# Designing a minibinder against a Dyadobacter DinB-like protein

This site on a DinB-like domain-containing protein from Dyadobacter poses a mixed chemical problem. Aromatic and other nonpolar side chains, many in loops, lie alongside histidines and charged groups. A binder has to cover the oily surface without burying polar groups that lack a partner. The structures and binding effects here may be plausible, but all are computed, not measured.

Target sequence: MDRTQLLDALDQTERDFSTLLAAFQPAQVNVVPFEGSWTAGQVAEHILMAESGIPETLLGSTTETQRPVGQYVPVIESIFLDFSAKYEAPEFIIPSDGPHNQQELLEAFTAERAEIRRIAAEEDLSLTCTDFEFPQIALLTRWEWLQFVLCHSIRHTRQLRNIFEKVTAQEEAL

Starting binder, 82 residues: SPLAEIRETFEILGNIFFPDSYSEEAERAAEEAMDFVLELGDVDGLREFLRDDSEVTPEEEERLAKNFRHYLNVIRKYRARQ

In silico complex, binder last:
């Protein structure tokens, strides 16, 4: 993957998540689709919490990278892109019972992605970000942080799609 | 200890990056961790909380301050949306 492919992937993952979230009726955003599941609003808030600090981490203090620039990409991929088990809900959430506002979530998500995309287009992606360590892994390069953004949103877009199907099926049964 | 409390708080908050086991206890722990960060208020509050902990090296304090700044920023953005 090169910078052009990264930018295309950022655009694609943004469109996929935002289009799917926007397809919910506003009241559906706060419906629990099944016992033990997040709502669509909770999934969107989780993505926002994970992404909202990333622009500052990417633009913070940096140093020359003393390892392969993408060394931790396979670890990041293994965490988020293993779909072999049915994953019905994230096992942990920063507390927010809602109600969540669909339009506010869409606006906040697209604003964070616009800043992330600008940084991805303009900055040296080979540098190591030194202001925040990815928990239990390492100080990541800009490239690796951007790969986290892609993989994390791919996983949660899949989760959101499952929620959409379940919420839609509930309405048809009425 | 103060150091142990900060490390536990960051372990809990770090779970926003990982799909771990869900429980109501974990959800309450996350809320308490966010409240604790907000109560400390800024890096000066964190350093005050750690001041007398003899196990905190200058290098560890700086790493903790960086993590604290990150989580404080994210938590404030989150609470502003609530």
């Amino acid at each position: 993957m090169d910078r052009t492919q990264l930018l295309d992937a950022l655009d694609q993952t943004e469109r996929d998540f935002s289009t799917l979230l926007a397809a919910f009726q506003p009241a559906q955003v706060n419906v629990v689709p099944f016992e033990g599941s997040w709502t669509a609003g909770q999934v969107a808030e989780h993505i926002l919490m994970a992404e909202s600090g990333i622009p500052e981490t990417l633009l913070g203090s940096t140093t020359e990278t003393q390892r392969p620039v993408g060394q931790y990409v396979p670890v990041i991929e293994s965490i988020f892109l293993d779909f072999s088990a049915k994953y019905e809900a994230p096992e942990f959430i920063i507390p927010s019972d809602g109600p969540h506002n669909q339009q506010e979530l869409l606006e906040a998500f697209t604003a964070e992605r616009a800043e992330i995309r600008r940084i991805a287009a303009e900055e040296d992606l080979s540098l190591t970000c030194t202001d925040f360590e990815f928990p239990q892994i390492a100080l990541l390069t800009r490239w690796e942080w951007l790969q986290f953004v892609l993989c994390h949103s791919i996983r949660h877009t899949r989760q959101l799609r499952n929620i959409f199907e379940k919420v839609t099926a509930q309405e048809e049964a009425l | 200890s103060p150091l142990a409390e900060i490390r536990e708080t960051f372990e809990i908050l770090g779970n926003i990056f990982f799909p771990d086991s869900y429980s109501e206890e974990a959800e309450r722990a996350a809320e308490e961790a966010m409240d604790f960060v907000l109560e400390l208020g800024d890096v000066d509050g964190l350093r005050e909380f750690l001041r007398d902990d003899s196990e905190v090296t200058p290098e560890e304090e700086e790493r903790l301050a960086k993590n604290f700044r990150h989580y404080l920023n994210v938590i404030r953005k989150y609470r502003a949306r609530q």

In the starting model, the end of the binder's helix 1 meets the target's aromatic residues, helix 2 lies against the target's Pro95, and helix 4 adds both nonpolar contacts and salt bridges. Each candidate is made from the running best, and its swaps are kept only if it beats that design.

## Leu13 to Ala, Ala30 to Gly

Swapped into the running best, Leu13 to Ala and Ala30 to Gly greatly impair predicted binding. Binder Ala30, in helix 2, rests against the target's Pro95, whereas Gly only grazes target Phe92. Position 13, in helix 1, has no lasting target contact either way. Binder Lys77 also loses its salt bridge to target Glu112. A smaller Leu13 could loosen the binder's own fold, and glycine tends to destabilize helices.

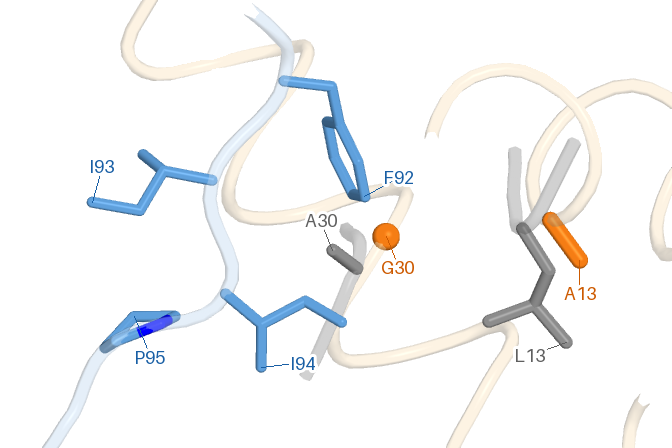
Leu13 to Ala and Ala30 to Gly near target Phe92, Ile94 and Pro95, with old side chains gray, new ones orange and target residues blue. Here and below, any dashes link polar atoms that lie close in one sampled model; the text goes by what most predictions agree on, which may be fewer bonds.

## Ile12 to Leu, Leu13 to Asp

With Ile12 to Leu and Leu13 to Asp, the binder is predicted to bind much less readily. Neither original helix 1 residue holds a contact with the target. Leu12 now reaches target Pro90 and Asp13 brushes target Gln136, but the binder shifts. Despite new contacts elsewhere, its Phe17 leaves target Phe148, and its Phe18 leaves target Ile79 and Pro135. The gains seem a poor trade for that aromatic packing.

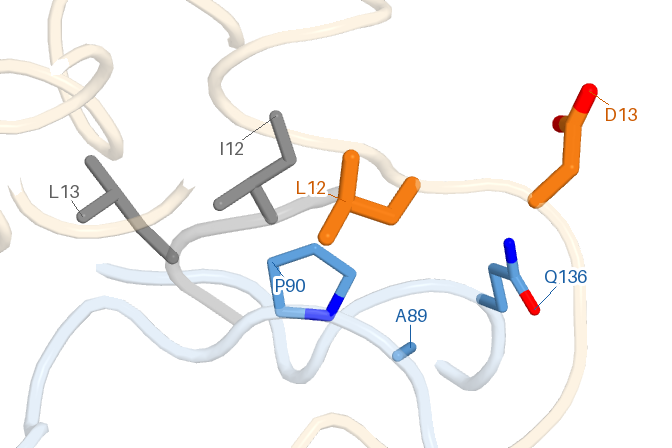
Ile12 to Leu and Leu13 to Asp near target Ala89, Pro90 and Gln136, with the old binder overlaid on the new pose.

## Ile12 to Val, Pro19 to Leu

After Ile12 to Val and Pro19 to Leu, the binder is expected to bind more loosely. Position 12 stays out of contact. Binder Pro19, in the loop after helix 1, lies against target Phe80 and Arg155, while Leu meets Phe134 and Gln136 instead. Binder Phe17 gains target Met49 but loses Phe132, Phe134 and Pro135, which may outweigh the contacts formed nearby.

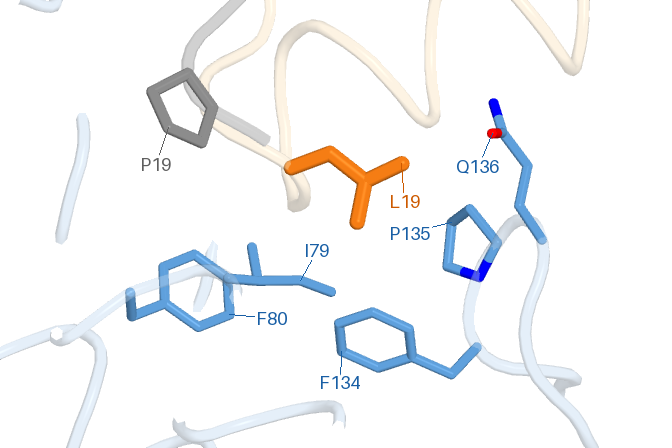
Pro19 to Leu near target Phe80, Phe134 and Gln136, with the old binder overlaid on the new pose.

## Phe17 to Arg, Tyr22 to Phe

Once Phe17 to Arg and Tyr22 to Phe are introduced, the predicted interaction weakens sharply. No reliable binding pose emerges. Binder Phe17 normally nestles among target Phe132, Phe134, Pro135, Trp145 and Phe148, while the binder's loop residue Tyr22 only skims target Pro90, Glu91 and Phe92. Burying a charge in that oily pocket is the likelier problem, though neither swap is tested alone.

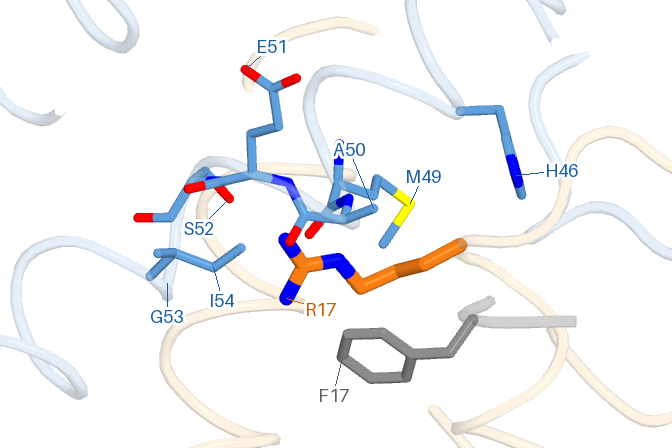
Phe17 to Arg near target His46, Met49 and Ala50, with the variant overlaid on the earlier pose.

## Ile16 to Pro, Phe17 to Met

With Ile16 to Pro and Phe17 to Met in place, the binder is predicted to fall far short of the running best. Its placement becomes uncertain. Binder Ile16 had covered target Met49 and Ile94, and proline could distort this end of helix 1. Met keeps position 17 nonpolar but lacks a flat ring to set against the target's aromatics.

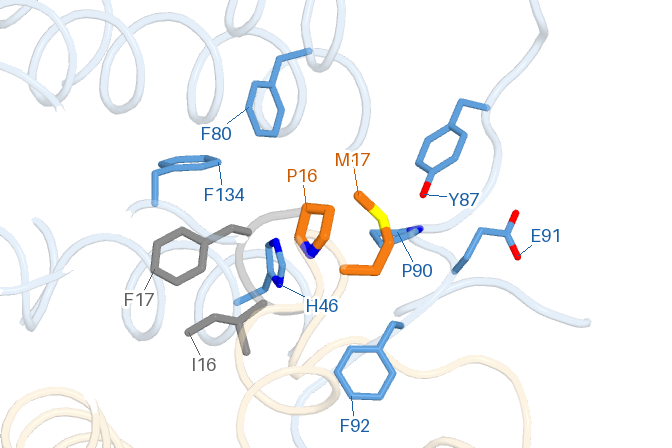
Ile16 to Pro and Phe17 to Met near target His46, Phe92 and Phe134, with the variant overlaid on the earlier pose.

## Leu13 to Phe, Lys66 to Tyr

The variant with Leu13 to Phe and Lys66 to Tyr engages the target far less strongly than the running best in the prediction. It has no dependable pose. Binder Lys66, in helix 4, hydrogen-bonds to the backbone of target Thr130 and lies along Asp131, a setting that suits a flexible, positive side chain. Tyr may not reproduce this, and a ring at position 13 could crowd the binder itself.

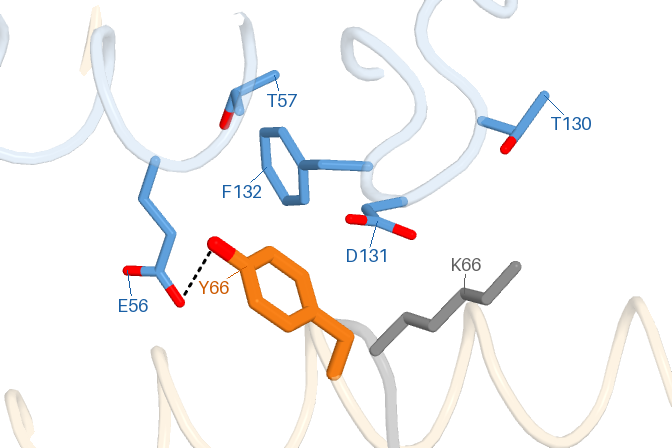
Lys66 to Tyr beside target Thr130, Asp131 and Phe132.

## Pro19 to Ala, Glu27 to Arg

Swapping in Pro19 to Ala and Glu27 to Arg impairs predicted binding. Binder Ala19 trades target Phe80 and Arg155 for Trp38 and hydrogen-bonds through its backbone to target His46. In helix 2, Arg27 turns a like-charge encounter with target Asp97 into a salt bridge, and touches target Ser96 instead of Pro95. Both look helpful locally. However, binder Arg81 loses its salt bridge to target Glu45, which may be part of the cost.

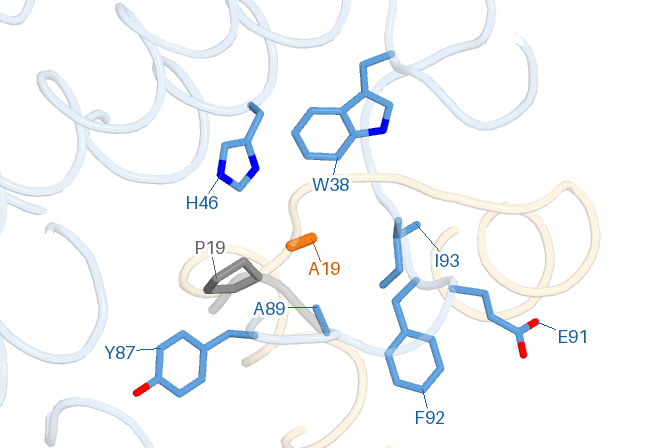
Pro19 to Ala near target Trp38, His46 and Phe92.

## Phe18 to Leu, Asn67 to Trp

Carrying Phe18 to Leu and Asn67 to Trp, the binder is expected to bind far less readily. The model cannot place it with confidence. Binder Phe18 had spanned target Ile79, Phe134 and Pro135, and Leu offers less surface for that job. Binder Asn67, in helix 4, had sat against target Phe132, where a bulky indole may fit poorly.

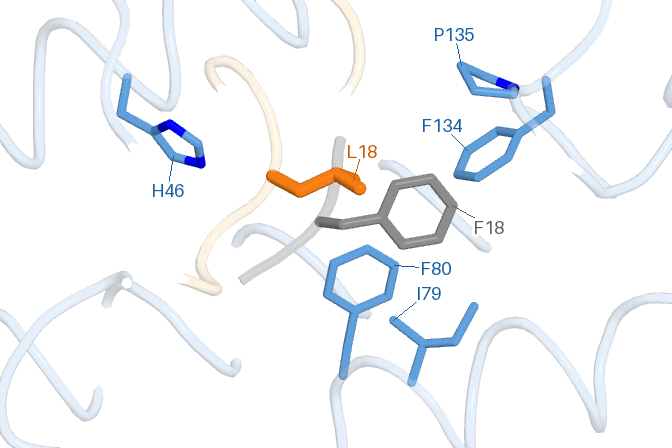
Phe18 to Leu near target Ile79, Phe134 and Pro135, with the variant overlaid on the earlier pose.

## Ile16 to His, Ser21 to Lys

After Ile16 to His and Ser21 to Lys, predicted binding is looser. Binder His16 makes a backbone hydrogen bond to target His46 but gives up Ile's contacts with target Met49 and Ile94. In the binder's loop, Ser21 had just brushed target Phe92, and Lys finds no stable partner. The lost nonpolar cover is a plausible cause.

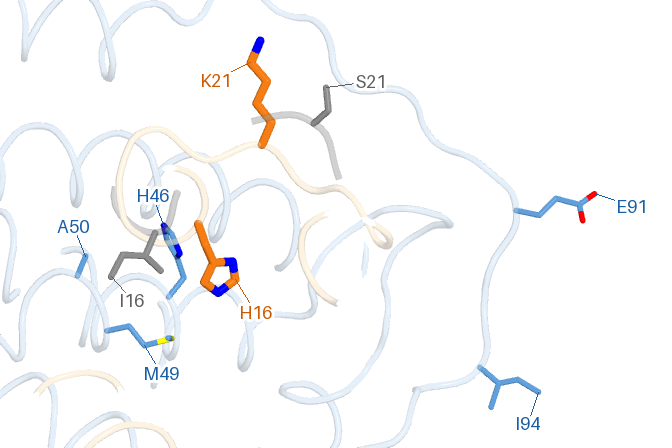
Ile16 to His and Ser21 to Lys near target His46, Met49 and Ile94.

## Phe17 to Ile, Arg81 to Tyr

Once Phe17 to Ile and Arg81 to Tyr go in, the computed interaction weakens greatly. No trustworthy pose remains. Branched Ile probably cannot fill the aromatic pocket as Phe does. Binder Arg81, at the end of helix 4, had paired with target Glu45 and leaned on Leu48, and neutral Tyr cannot form that salt bridge.

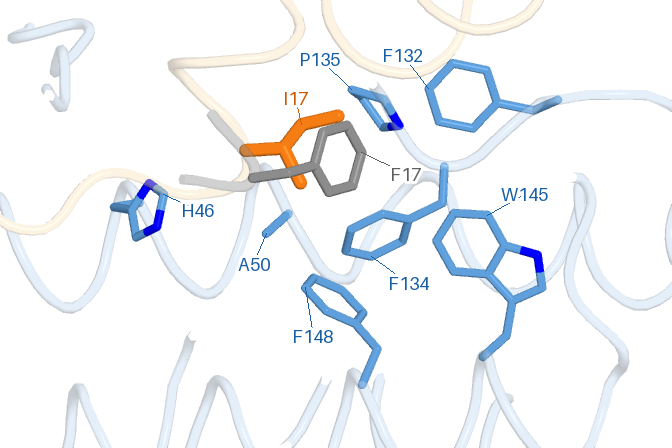
Phe17 to Ile among target Phe132, Phe134, Trp145 and Phe148.

## Ile12 to Leu, Lys66 to Leu

With Ile12 to Leu and Lys66 to Leu, the binder is predicted to underperform the running best by a wide margin. Its pose is unresolved. Leu66 has no side-chain donor to replace Lys's hydrogen bond to target Thr130. Binder Ile12 had no persistent target contact, so the contacts do not explain any part it plays.

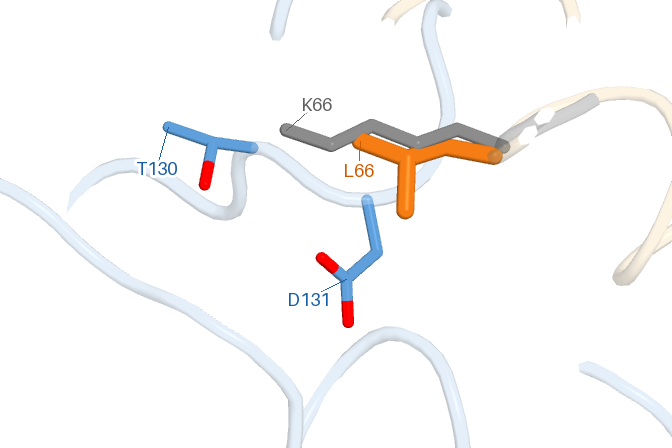
Lys66 to Leu beside target Thr130 and Asp131.

## Tyr78 to His, Arg81 to Lys

The Tyr78 to His, Arg81 to Lys variant is modelled as engaging the target much less strongly than the running best. In helix 4, His78 keeps target Glu45 and Met49 but loses Tyr's contact with Ile94 and its hydrogen bond to the Pro95 backbone. Lys81 only skims target Leu48 and Ala108, with no bridge to Glu45. Binder Lys77 also parts from target Glu112. Both swaps look conservative, but reach and geometry seem to matter here.

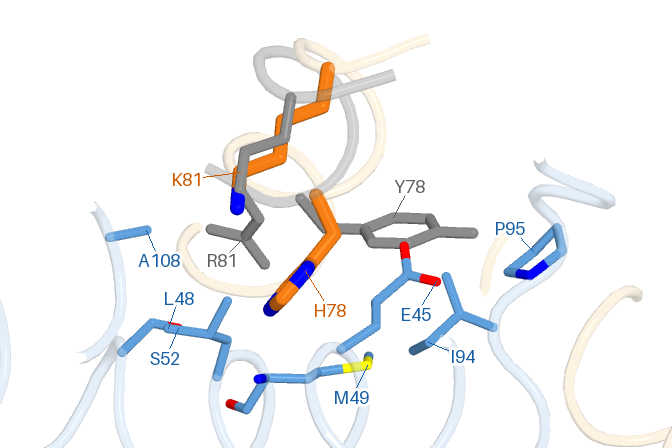
Tyr78 to His and Arg81 to Lys near target Glu45, Leu48, Met49 and Pro95.

## Phe18 to Tyr, His70 to Phe

Swapped into the running best, Phe18 to Tyr and His70 to Phe boost predicted binding. Binder Tyr18 keeps target Ile79, Phe134 and Pro135, adds Phe80, and hydrogen-bonds to the Pro135 backbone. In helix 4, Phe70 meets target Gly53 and Phe132 as His did, but with a less polar ring. Either could help, since both preserve the aromatic fit while refining its chemistry. This candidate becomes the running best.

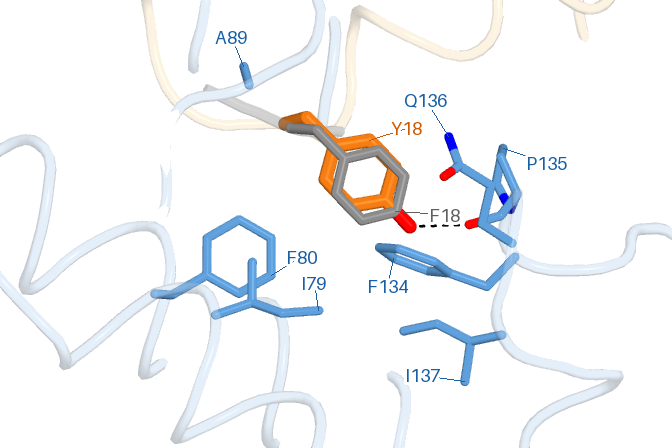
Phe18 to Tyr near target Ile79, Phe80, Phe134 and Pro135.

## Ile12 to Val, Asn67 to Leu

Given Ile12 to Val and Asn67 to Leu, the binder is expected to bind much less readily. No convincing pose appears. Leu might seem a good neighbor for target Phe132, but like Trp it is larger and less polar than binder Asn67. Position 12 also changes, so the cause stays open. Both swaps are dropped.

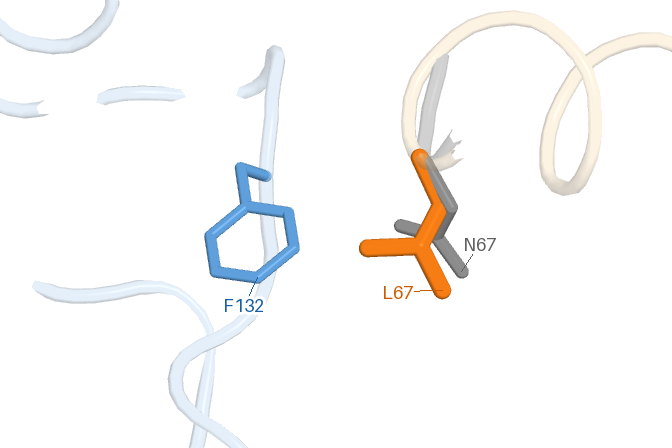
Asn67 to Leu beside target Phe132, with the variant overlaid on the earlier pose.

## Pro19 to Ala, Tyr22 to Ser

After Pro19 to Ala and Tyr22 to Ser, the binder is predicted to bind tighter. Binder Ala19 again leaves target Phe80 and Arg155, and its backbone NH, which proline lacks, is available as it hydrogen-bonds to target His46. Binder Tyr22 lies against target Trp38 and Pro95 in the running best, whereas Ser hydrogen-bonds to Trp38. The backbone of binder Asp20 also bonds to target Gln159. Ala19 fared worse alongside Arg27, so its value seems to depend on the surrounding sequence. Both swaps are kept.

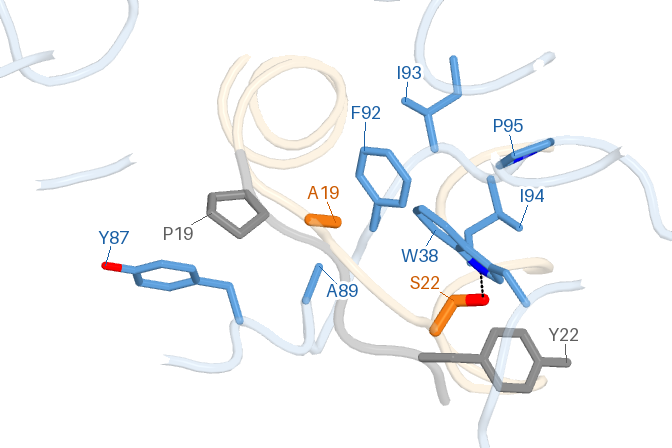
Pro19 to Ala and Tyr22 to Ser near target Trp38, Phe92 and Pro95.

## The resulting design

The best design overall carries Phe18 to Tyr, Pro19 to Ala, Tyr22 to Ser and His70 to Phe. It is predicted to bind better than the start, with a confidently modelled interface.

Final sequence: SPLAEIRETFEILGNIFYADSSSEEAERAAEEAMDFVLELGDVDGLREFLRDDSEVTPEEEERLAKNFRFYLNVIRKYRARQ

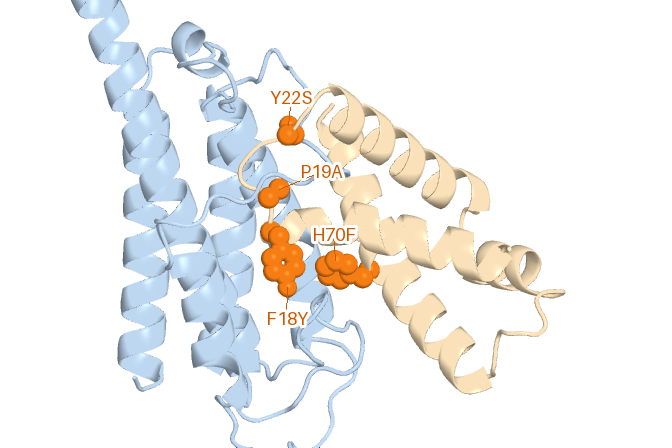
The whole final complex, with the target pale blue, the binder pale orange and the changed side chains as orange spheres.

## What this target wants from a binder

The predictions favor an aromatic core, with binder Phe17 in the pocket around target Phe134, Trp145 and Phe148, Tyr18 reaching the target's Pro135 backbone, and Phe70 against target Phe132. Nonpolar Ile16 and Val74 on the binder cover target Met49.

In the loop after helix 1, they favor small residues and hydrogen bonds. Binder Ala19 pairs with target His46, Ser22 with Trp38, and Asp20 with Gln159 and, through a salt bridge, Arg155.

Along helix 4, they favor keeping compact Asn67 and the long polar side chains. Binder Lys66 reaches target Thr130, Lys77 reaches Glu56 and Glu112, Tyr78 reaches the backbone of Ser96, and Arg81 reaches Glu45.

The predictions argue against removing the rings at binder positions 17 and 18, putting proline or glycine in its helices, or shortening Tyr78 and Arg81. Every candidate that alters Ile12 or Leu13 also loses, although neither starts in steady contact with the target. All swaps come in pairs, so these single-position preferences remain inferences.